# Side chains at the interface of a minibinder and a DNA repair protein

The starting design was a helical minibinder of 63 residues, modelled against the methylated-DNA--protein-cysteine methyltransferase from Alteromonadaceae.

Target sequence: MVDVAIQSKILKTLSIVPSGYVISYGQLADLAGLPGKARLVGKCLKGSDVTTRWHRVIRADGKIAFPAGSELAEEQRSLLVSEGVVVRNHRVNMKIYGWKPSLYTLLAELDQ

Starting design: SEAEVRAVIQDYEDKVAETNAIYEAIKAKPGLSERIEANLKRLLQQFLQYLYYEMLRGLRALQ

Predicted starting complex, target first:
């Protein structure tokens, strides 16, 4: 279903989101060169191992995508809290914690 | 409001200008190969596209 090349682009981009920051599904797709494909990000993260930074991926409105009280939602909240991200009422304040990269960021971290 | 819309668009324009300036500064470095220059241009295009969609999301948030 998800092309390995597409998955690689998404996971590589996610790998540079720093601790203490979050990224939306749409933002991640756009930065990975896959505009309009936020749904593929969700599919890609479901199929990846637990060593990814999946917990830093949030809905654009700041809401955790997993149902409140679910095991995954609680794990995501715990990981975010451990990184200093405030999670309140199942939401993260994207204005405060939303990652804001520049072209320098992409070149430094992605241009191998 | 109109002021809020203009602020979102202005922020986008500022980021595009900054991004182009970064690109030109890097491109001006001596010794860039055609392969490296092509990769830089590809990242530039991806990031400019990202900035455009970021602006659109910002405008939708004002509705």
């Amino acid at each position: 279903m998800v092309d390995v090349a597409i998955q690689s682009k998404i996971l590589k981009t996610l790998s540079i989101v720093p601790s203490g920051y979050v990224i939306s599904y749409g933002q991640l797709a756009d930065l990975a060169g896959l505009p309009g494909k936020a749904r593929l990000v969700g599919k890609c993260l479901k199929g990846s191992d637990v060593t990814t930074r999946w917990h830093r991926v949030i809905r654009a409105d700041g809401k955790i995508a997993f149902p409140a009280g679910s095991e995954l939602a609680e794990e995501q909240r715990s990981l975010l809290v451990s990184e200093g991200v405030v999670v309140r009422n199942h939401r993260v304040n994207m204005k405060i914690y939303g990652w804001k990269p520049s072209l320098y960021t992409l070149l430094a971290e992605l241009d191998q | 409001s109109e002021a809020e819309v203009r602020a979102v668009i202005q922020d986008y324009e500022d980021k595009v200008a900054e991004t182009n300036a970064i690109y030109e500064a890097i491109k001006a470095k001596p010794g860039l190969s055609e392969r490296i220059e092509a990769n830089l241009k590809r990242l530039l295009q991806q990031f400019l596209q990202y900035l455009y969609y970021e602006m659109l999301r910002g405008l939708r948030a004002l509705q």

Two binder helices met the target. From the first, Thr19, Ile22 and Ile26 lay along a target helix bearing Leu103, Tyr104 and Leu107. From the second, Leu40, Leu43 and Phe47 joined this hydrophobic contact, while Gln46, Tyr50, Tyr53 and Arg57 faced the target's more polar stretch from Gln27 to Pro35. All structures, and all verdicts on whether binding rose, fell or held, were computed rather than measured.

Round 1. Binder Tyr53, which rested on the target's Pro35, was mutated to Arg. Against the starting design, this was predicted to make a better binder, and the mutation was kept. Arg53 still touched Pro35 and added a salt bridge to target Asp30, so pairing a positive charge with that acid probably explained the gain.

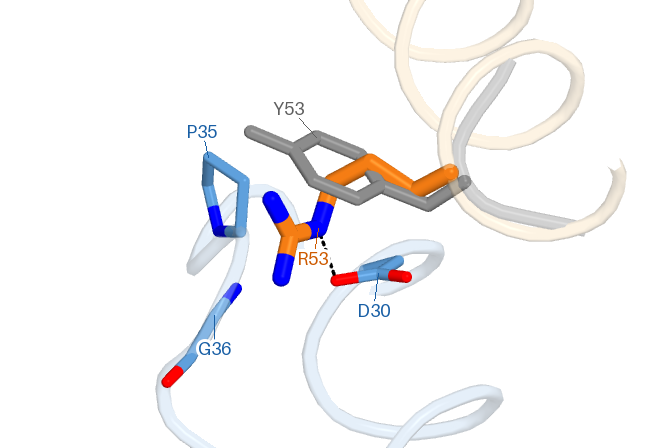
Tyr53 to Arg, with the old side chain in gray, the new one in orange, and target Asp30, Pro35 and Gly36 in blue. In every panel, a dashed line is a polar contact in that particular model; a bond that most other predictions lack is treated as absent in the text.

Round 2. Leu40 to Ala shortened a binder side chain that lay against target Leu107. Following this mutation, the target was expected to be bound better than by the best design so far, and Ala40 was carried forward. Alanine only grazed Leu107, and the contacts did not explain the improvement.

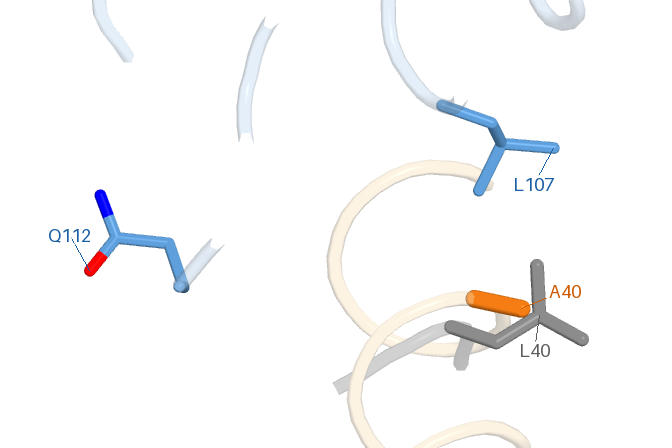
Leu40 to Ala, shown with target Leu107 and Gln112.

Round 3. Phe47 to Leu replaced a binder ring nestled among target Leu31, Pro101, Ser102, Leu103 and Leu106. Predicted binding was weaker, so Phe47 stayed. Leucine no longer reached Leu31 or Pro101, and binder Tyr50 lost its hydrogen bond to target Gln27. Although the first helix gained contacts, the larger ring seemed better at bridging the two target segments.

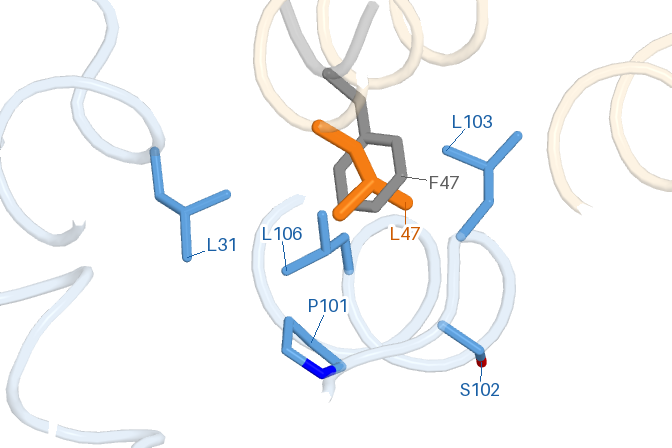
Phe47 to Leu among target Leu31, Pro101, Ser102, Leu103 and Leu106.

Round 4. Binder Tyr50, which hydrogen-bonded to target Gln27 and lay across Gln27, Asp30 and Leu31, was mutated to Ile. The variant was expected to fall far short of the best design so far and was dropped. It could not be placed reliably on the target, perhaps because a short, branched side chain could not cover the same surface.

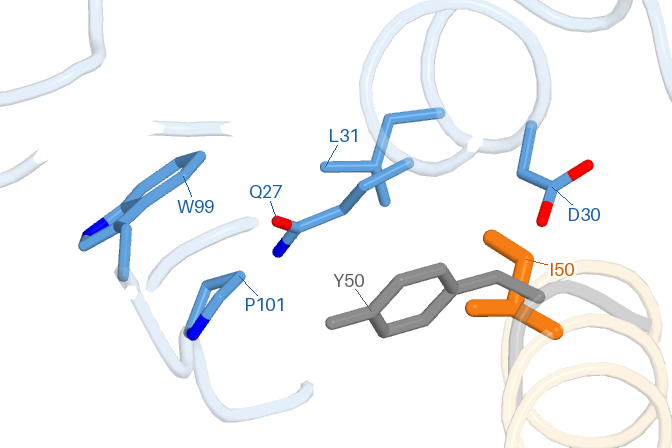
Tyr50 to Ile, with target Gln27, Asp30, Leu31, Trp99 and Pro101.

Round 5. Tyr50 to Phe removed the binder's hydroxyl group beside target Gln27. As a result, predicted affinity was neither clearly gained nor lost, and Tyr50 remained. Phenylalanine covered the same target residues without the hydrogen bond, while binder Glu54 formed its own with Gln27. The ring apparently mattered more than the hydroxyl, though Glu54 may have compensated.

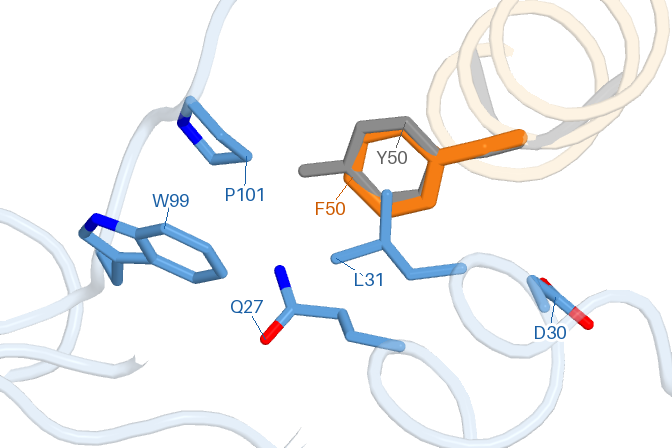
Tyr50 to Phe, with target Gln27, Asp30, Leu31, Trp99 and Pro101.

Round 6. Binder Leu43, in contact with target Leu106 and Leu107, was mutated to Ile. Against the best design so far, this was predicted to leave a poorer binder, and Leu43 was retained. Isoleucine touched the same residues, so the contacts gave no explanation. Its branching near the backbone may have suited the helix or the local fit less well.

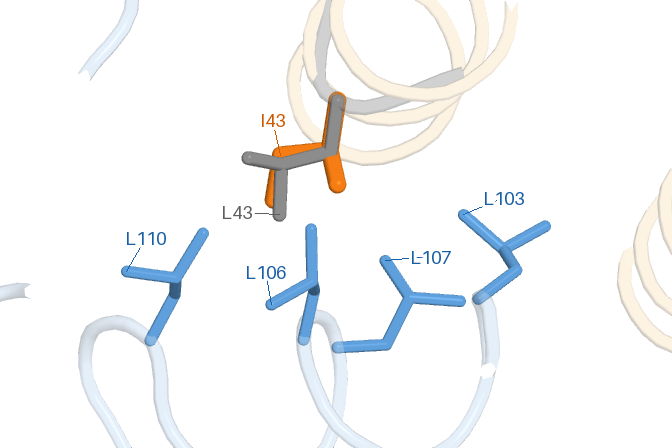
Leu43 to Ile, with target Leu103, Leu106, Leu107 and Leu110.

Round 7. Glu54 to Asp shortened a binder acid that just brushed target Gln27. The target was expected to be bound about as well as by the best design so far, and the mutation was not kept. Asp54 made no lasting contact with the target, suggesting that the original light touch contributed little.

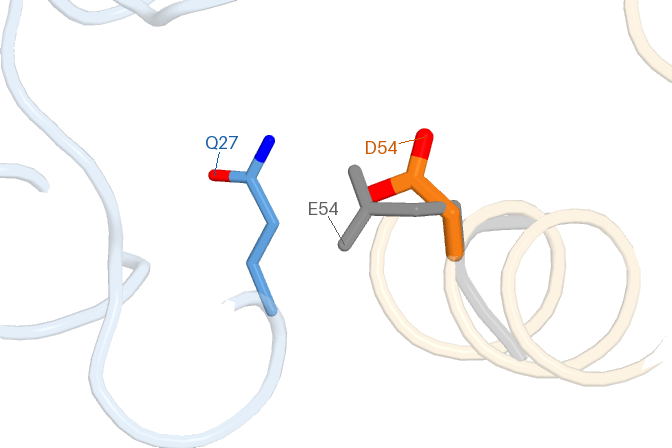
Glu54 to Asp, shown with target Gln27.

Round 8. Glu54 to Gln kept the length of that binder side chain near target Gln27 but removed its charge. Modelled binding was about the same, so Glu54 stayed. Glutamine also only skimmed Gln27, and neither charge nor length seemed important at this edge of the interface.

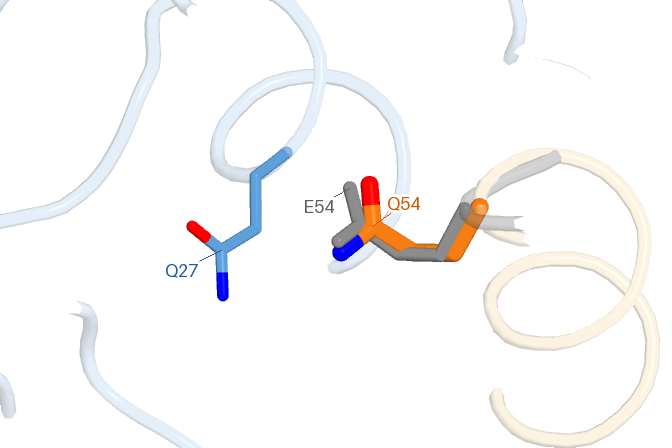
Glu54 to Gln, shown with target Gln27.

Round 9. On the binder's first helix, Ile26, which leaned on target Leu107, was mutated to Phe. Given this mutation, the variant was expected to surpass the best design so far, and it took that place. Phe26 had the same partner, so no new contact accounted for the gain, but its broad ring may have covered the leucine more fully.

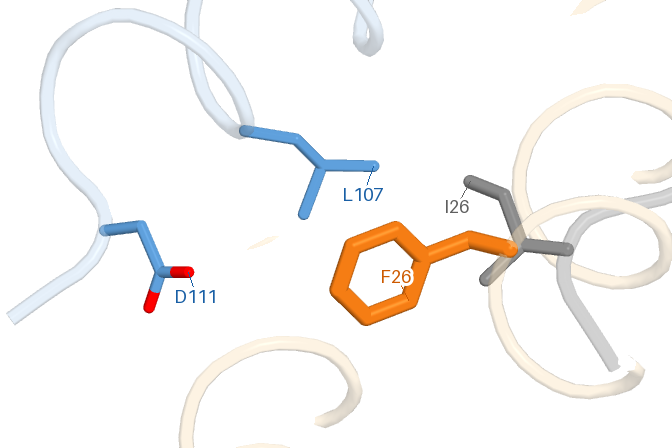
Ile26 to Phe, with target Leu107 and Asp111.

Round 10. Arg35 to Tyr changed a binder residue with no consistent partner on the target. Computed affinity was essentially neither gained nor lost, and Arg35 remained. Tyrosine found no regular partner either. Binder Ile36 and Asn39 did come against target Leu110, evidently with little benefit.

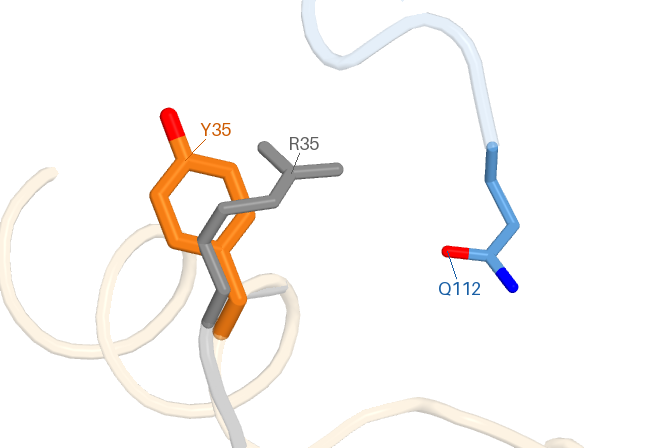
Arg35 to Tyr, shown with target Gln112.

Round 11. Tyr50 to Leu put an aliphatic side chain where the binder's ring met target Gln27, Asp30 and Leu31. This was predicted to leave a far poorer binder than the best design so far, and it was discarded. Leucine reached the same residues without the hydrogen bond, but binder Phe47 lost touch with Leu31 and binder Arg57 lost its salt bridge to Asp30. Since phenylalanine had been tolerated, a flat ring probably helped seat these neighbours.

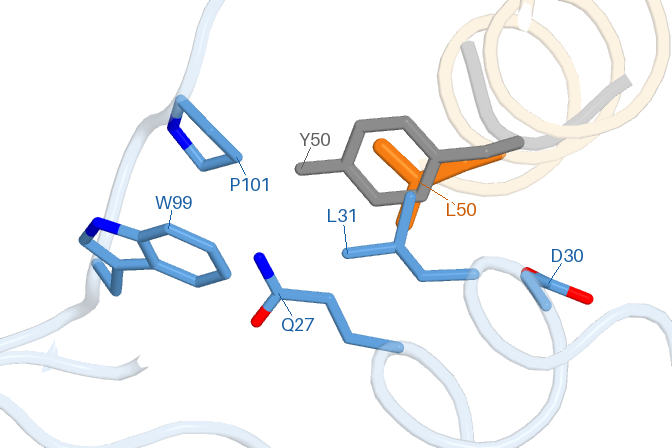
Tyr50 to Leu, with target Gln27, Asp30, Leu31, Trp99 and Pro101.

Round 12. Tyr50 to Glu brought a negative charge to the same binder position over target Gln27, Asp30 and Leu31. The target was expected to be bound far worse than by the best design so far, so Tyr50 stayed. No trustworthy bound arrangement emerged. Losing the ring was a likely cause, possibly compounded by repulsion from Asp30.

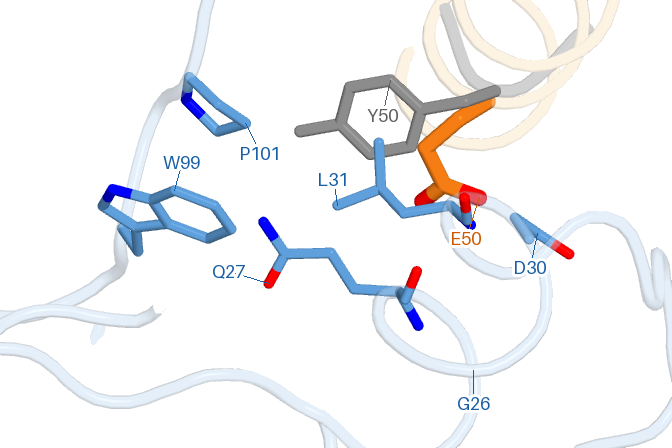
Tyr50 to Glu, with the variant laid onto the earlier design's pose near target Gln27, Asp30 and Leu31.

Round 13. Binder Gln49, which sat against target Pro35, was mutated to Asn. Predicted binding afterwards was about the same, and Gln49 was retained. The shorter amide hardly reached Pro35, which suggested that this contact added little.

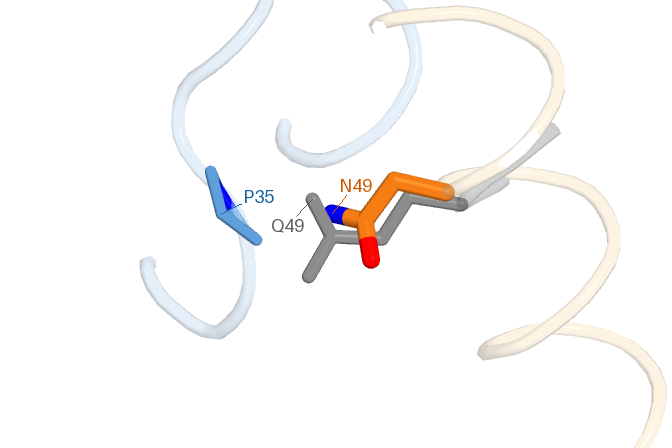
Gln49 to Asn, shown with target Pro35.

Round 14. Leu44 to Phe enlarged a binder residue in only glancing contact with target Leu103. The variant was expected to roughly equal the best design so far and was not adopted. The ring did settle against Leu103, but extra packing on an already well-covered leucine may have had little to offer.

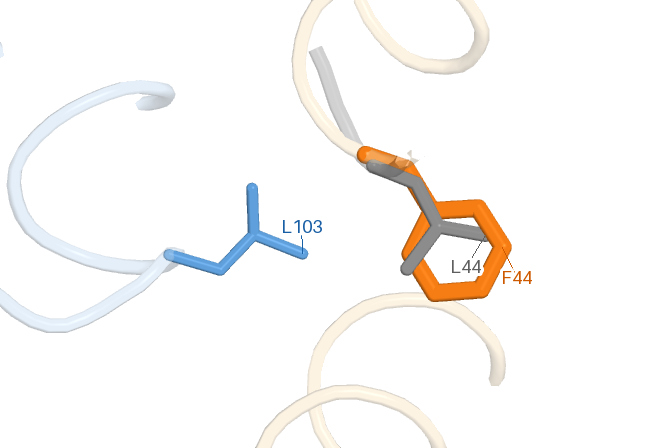
Leu44 to Phe, shown with target Leu103.

Round 15. Binder Ala40, which scarcely met target Leu107, was mutated to Tyr. Modelled affinity showed no real gain or loss, and Ala40 stayed. Tyrosine made fuller contact with Leu107, and binder Phe26 reached target Tyr104. With so large a residue tolerated, simple crowding seemed an unlikely reason for alanine's earlier advantage over leucine.

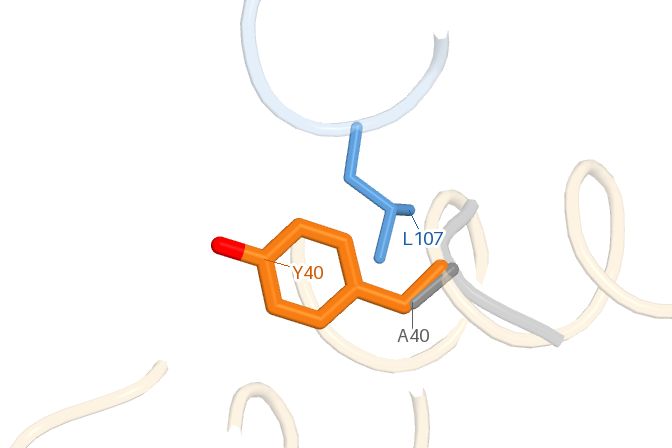
Ala40 to Tyr, shown with target Leu107.

Round 16. Arg35 to Ser removed a long, charged binder side chain that had no stable hold on the target. Against the best design so far, this was predicted to leave binding essentially unchanged, and it was not kept. Serine did not engage the target either, which probably explained why this position accepted such different residues.

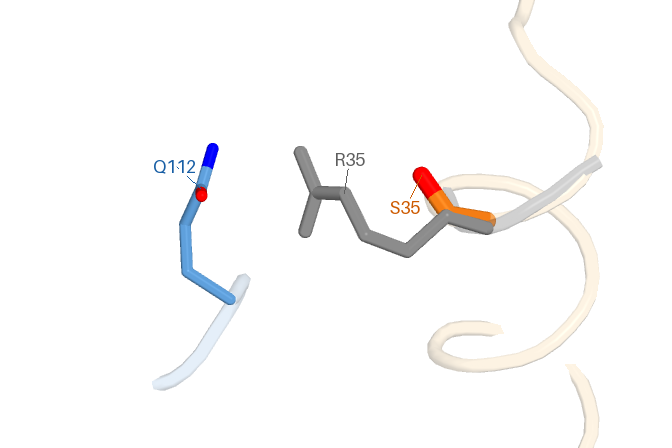
Arg35 to Ser, shown with target Gln112.

Round 17. Gln49 to Val exchanged the binder's amide beside target Pro35 for a small hydrophobic group. Following this mutation, the target was expected to be bound about as well as by the best design so far, and Gln49 remained. Valine preserved the Pro35 contact, which apparently did not depend on a polar side chain.

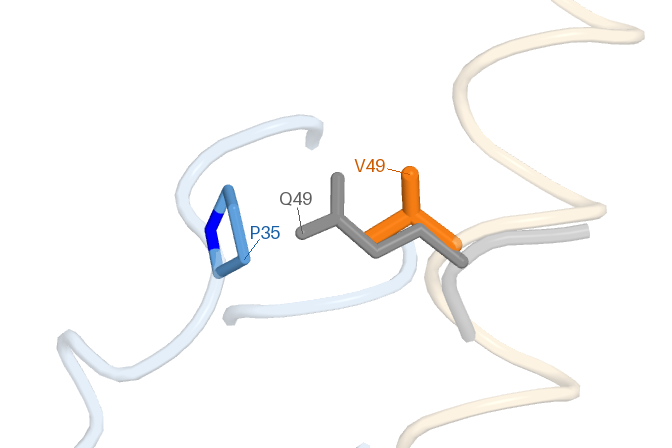
Gln49 to Val, shown with target Pro35.

The best design overall was the one from round 9, combining Tyr53 to Arg, Leu40 to Ala and Ile26 to Phe. It was predicted to bind far better than the starting design, and its interface was modelled with confidence.

Final design: SEAEVRAVIQDYEDKVAETNAIYEAFKAKPGLSERIEANAKRLLQQFLQYLYREMLRGLRALQ

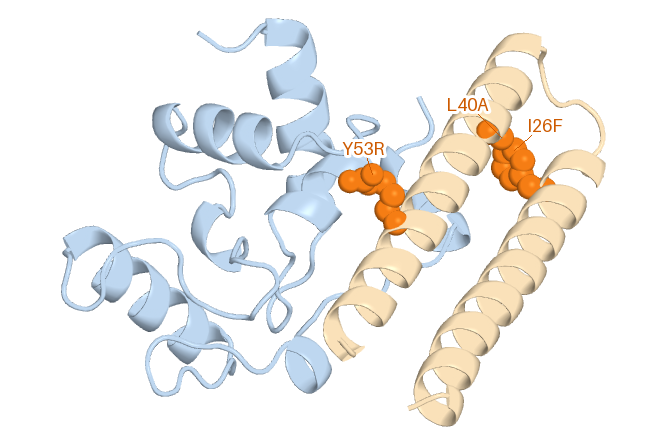
The final complex, with the target in pale blue, the binder in pale orange, and the mutated side chains Phe26, Ala40 and Arg53 as orange spheres.

For this target, the predictions favored an aromatic core on the binder's second helix: Phe47 reaching from target Leu31 to Leu106, and Tyr or Phe at position 50 over target Gln27, Asp30 and Leu31. On one side, they favored hydrophobic cover for the target's leucine-rich helix, with binder Leu43 and Phe26 both meeting Leu107. On the other, they favored positive charge, with binder Arg53 joining Arg57 at target Asp30.

Binder positions 35, 44, 49 and 54 tolerated the mutations tried, and position 40 did about equally well with Ala or Tyr. The choices predicted to bind less well were Leu at 40 or 47, Ile at 26 or 43, and Tyr at 53. Above all, the predictions argued against giving up the aromatic ring at position 50.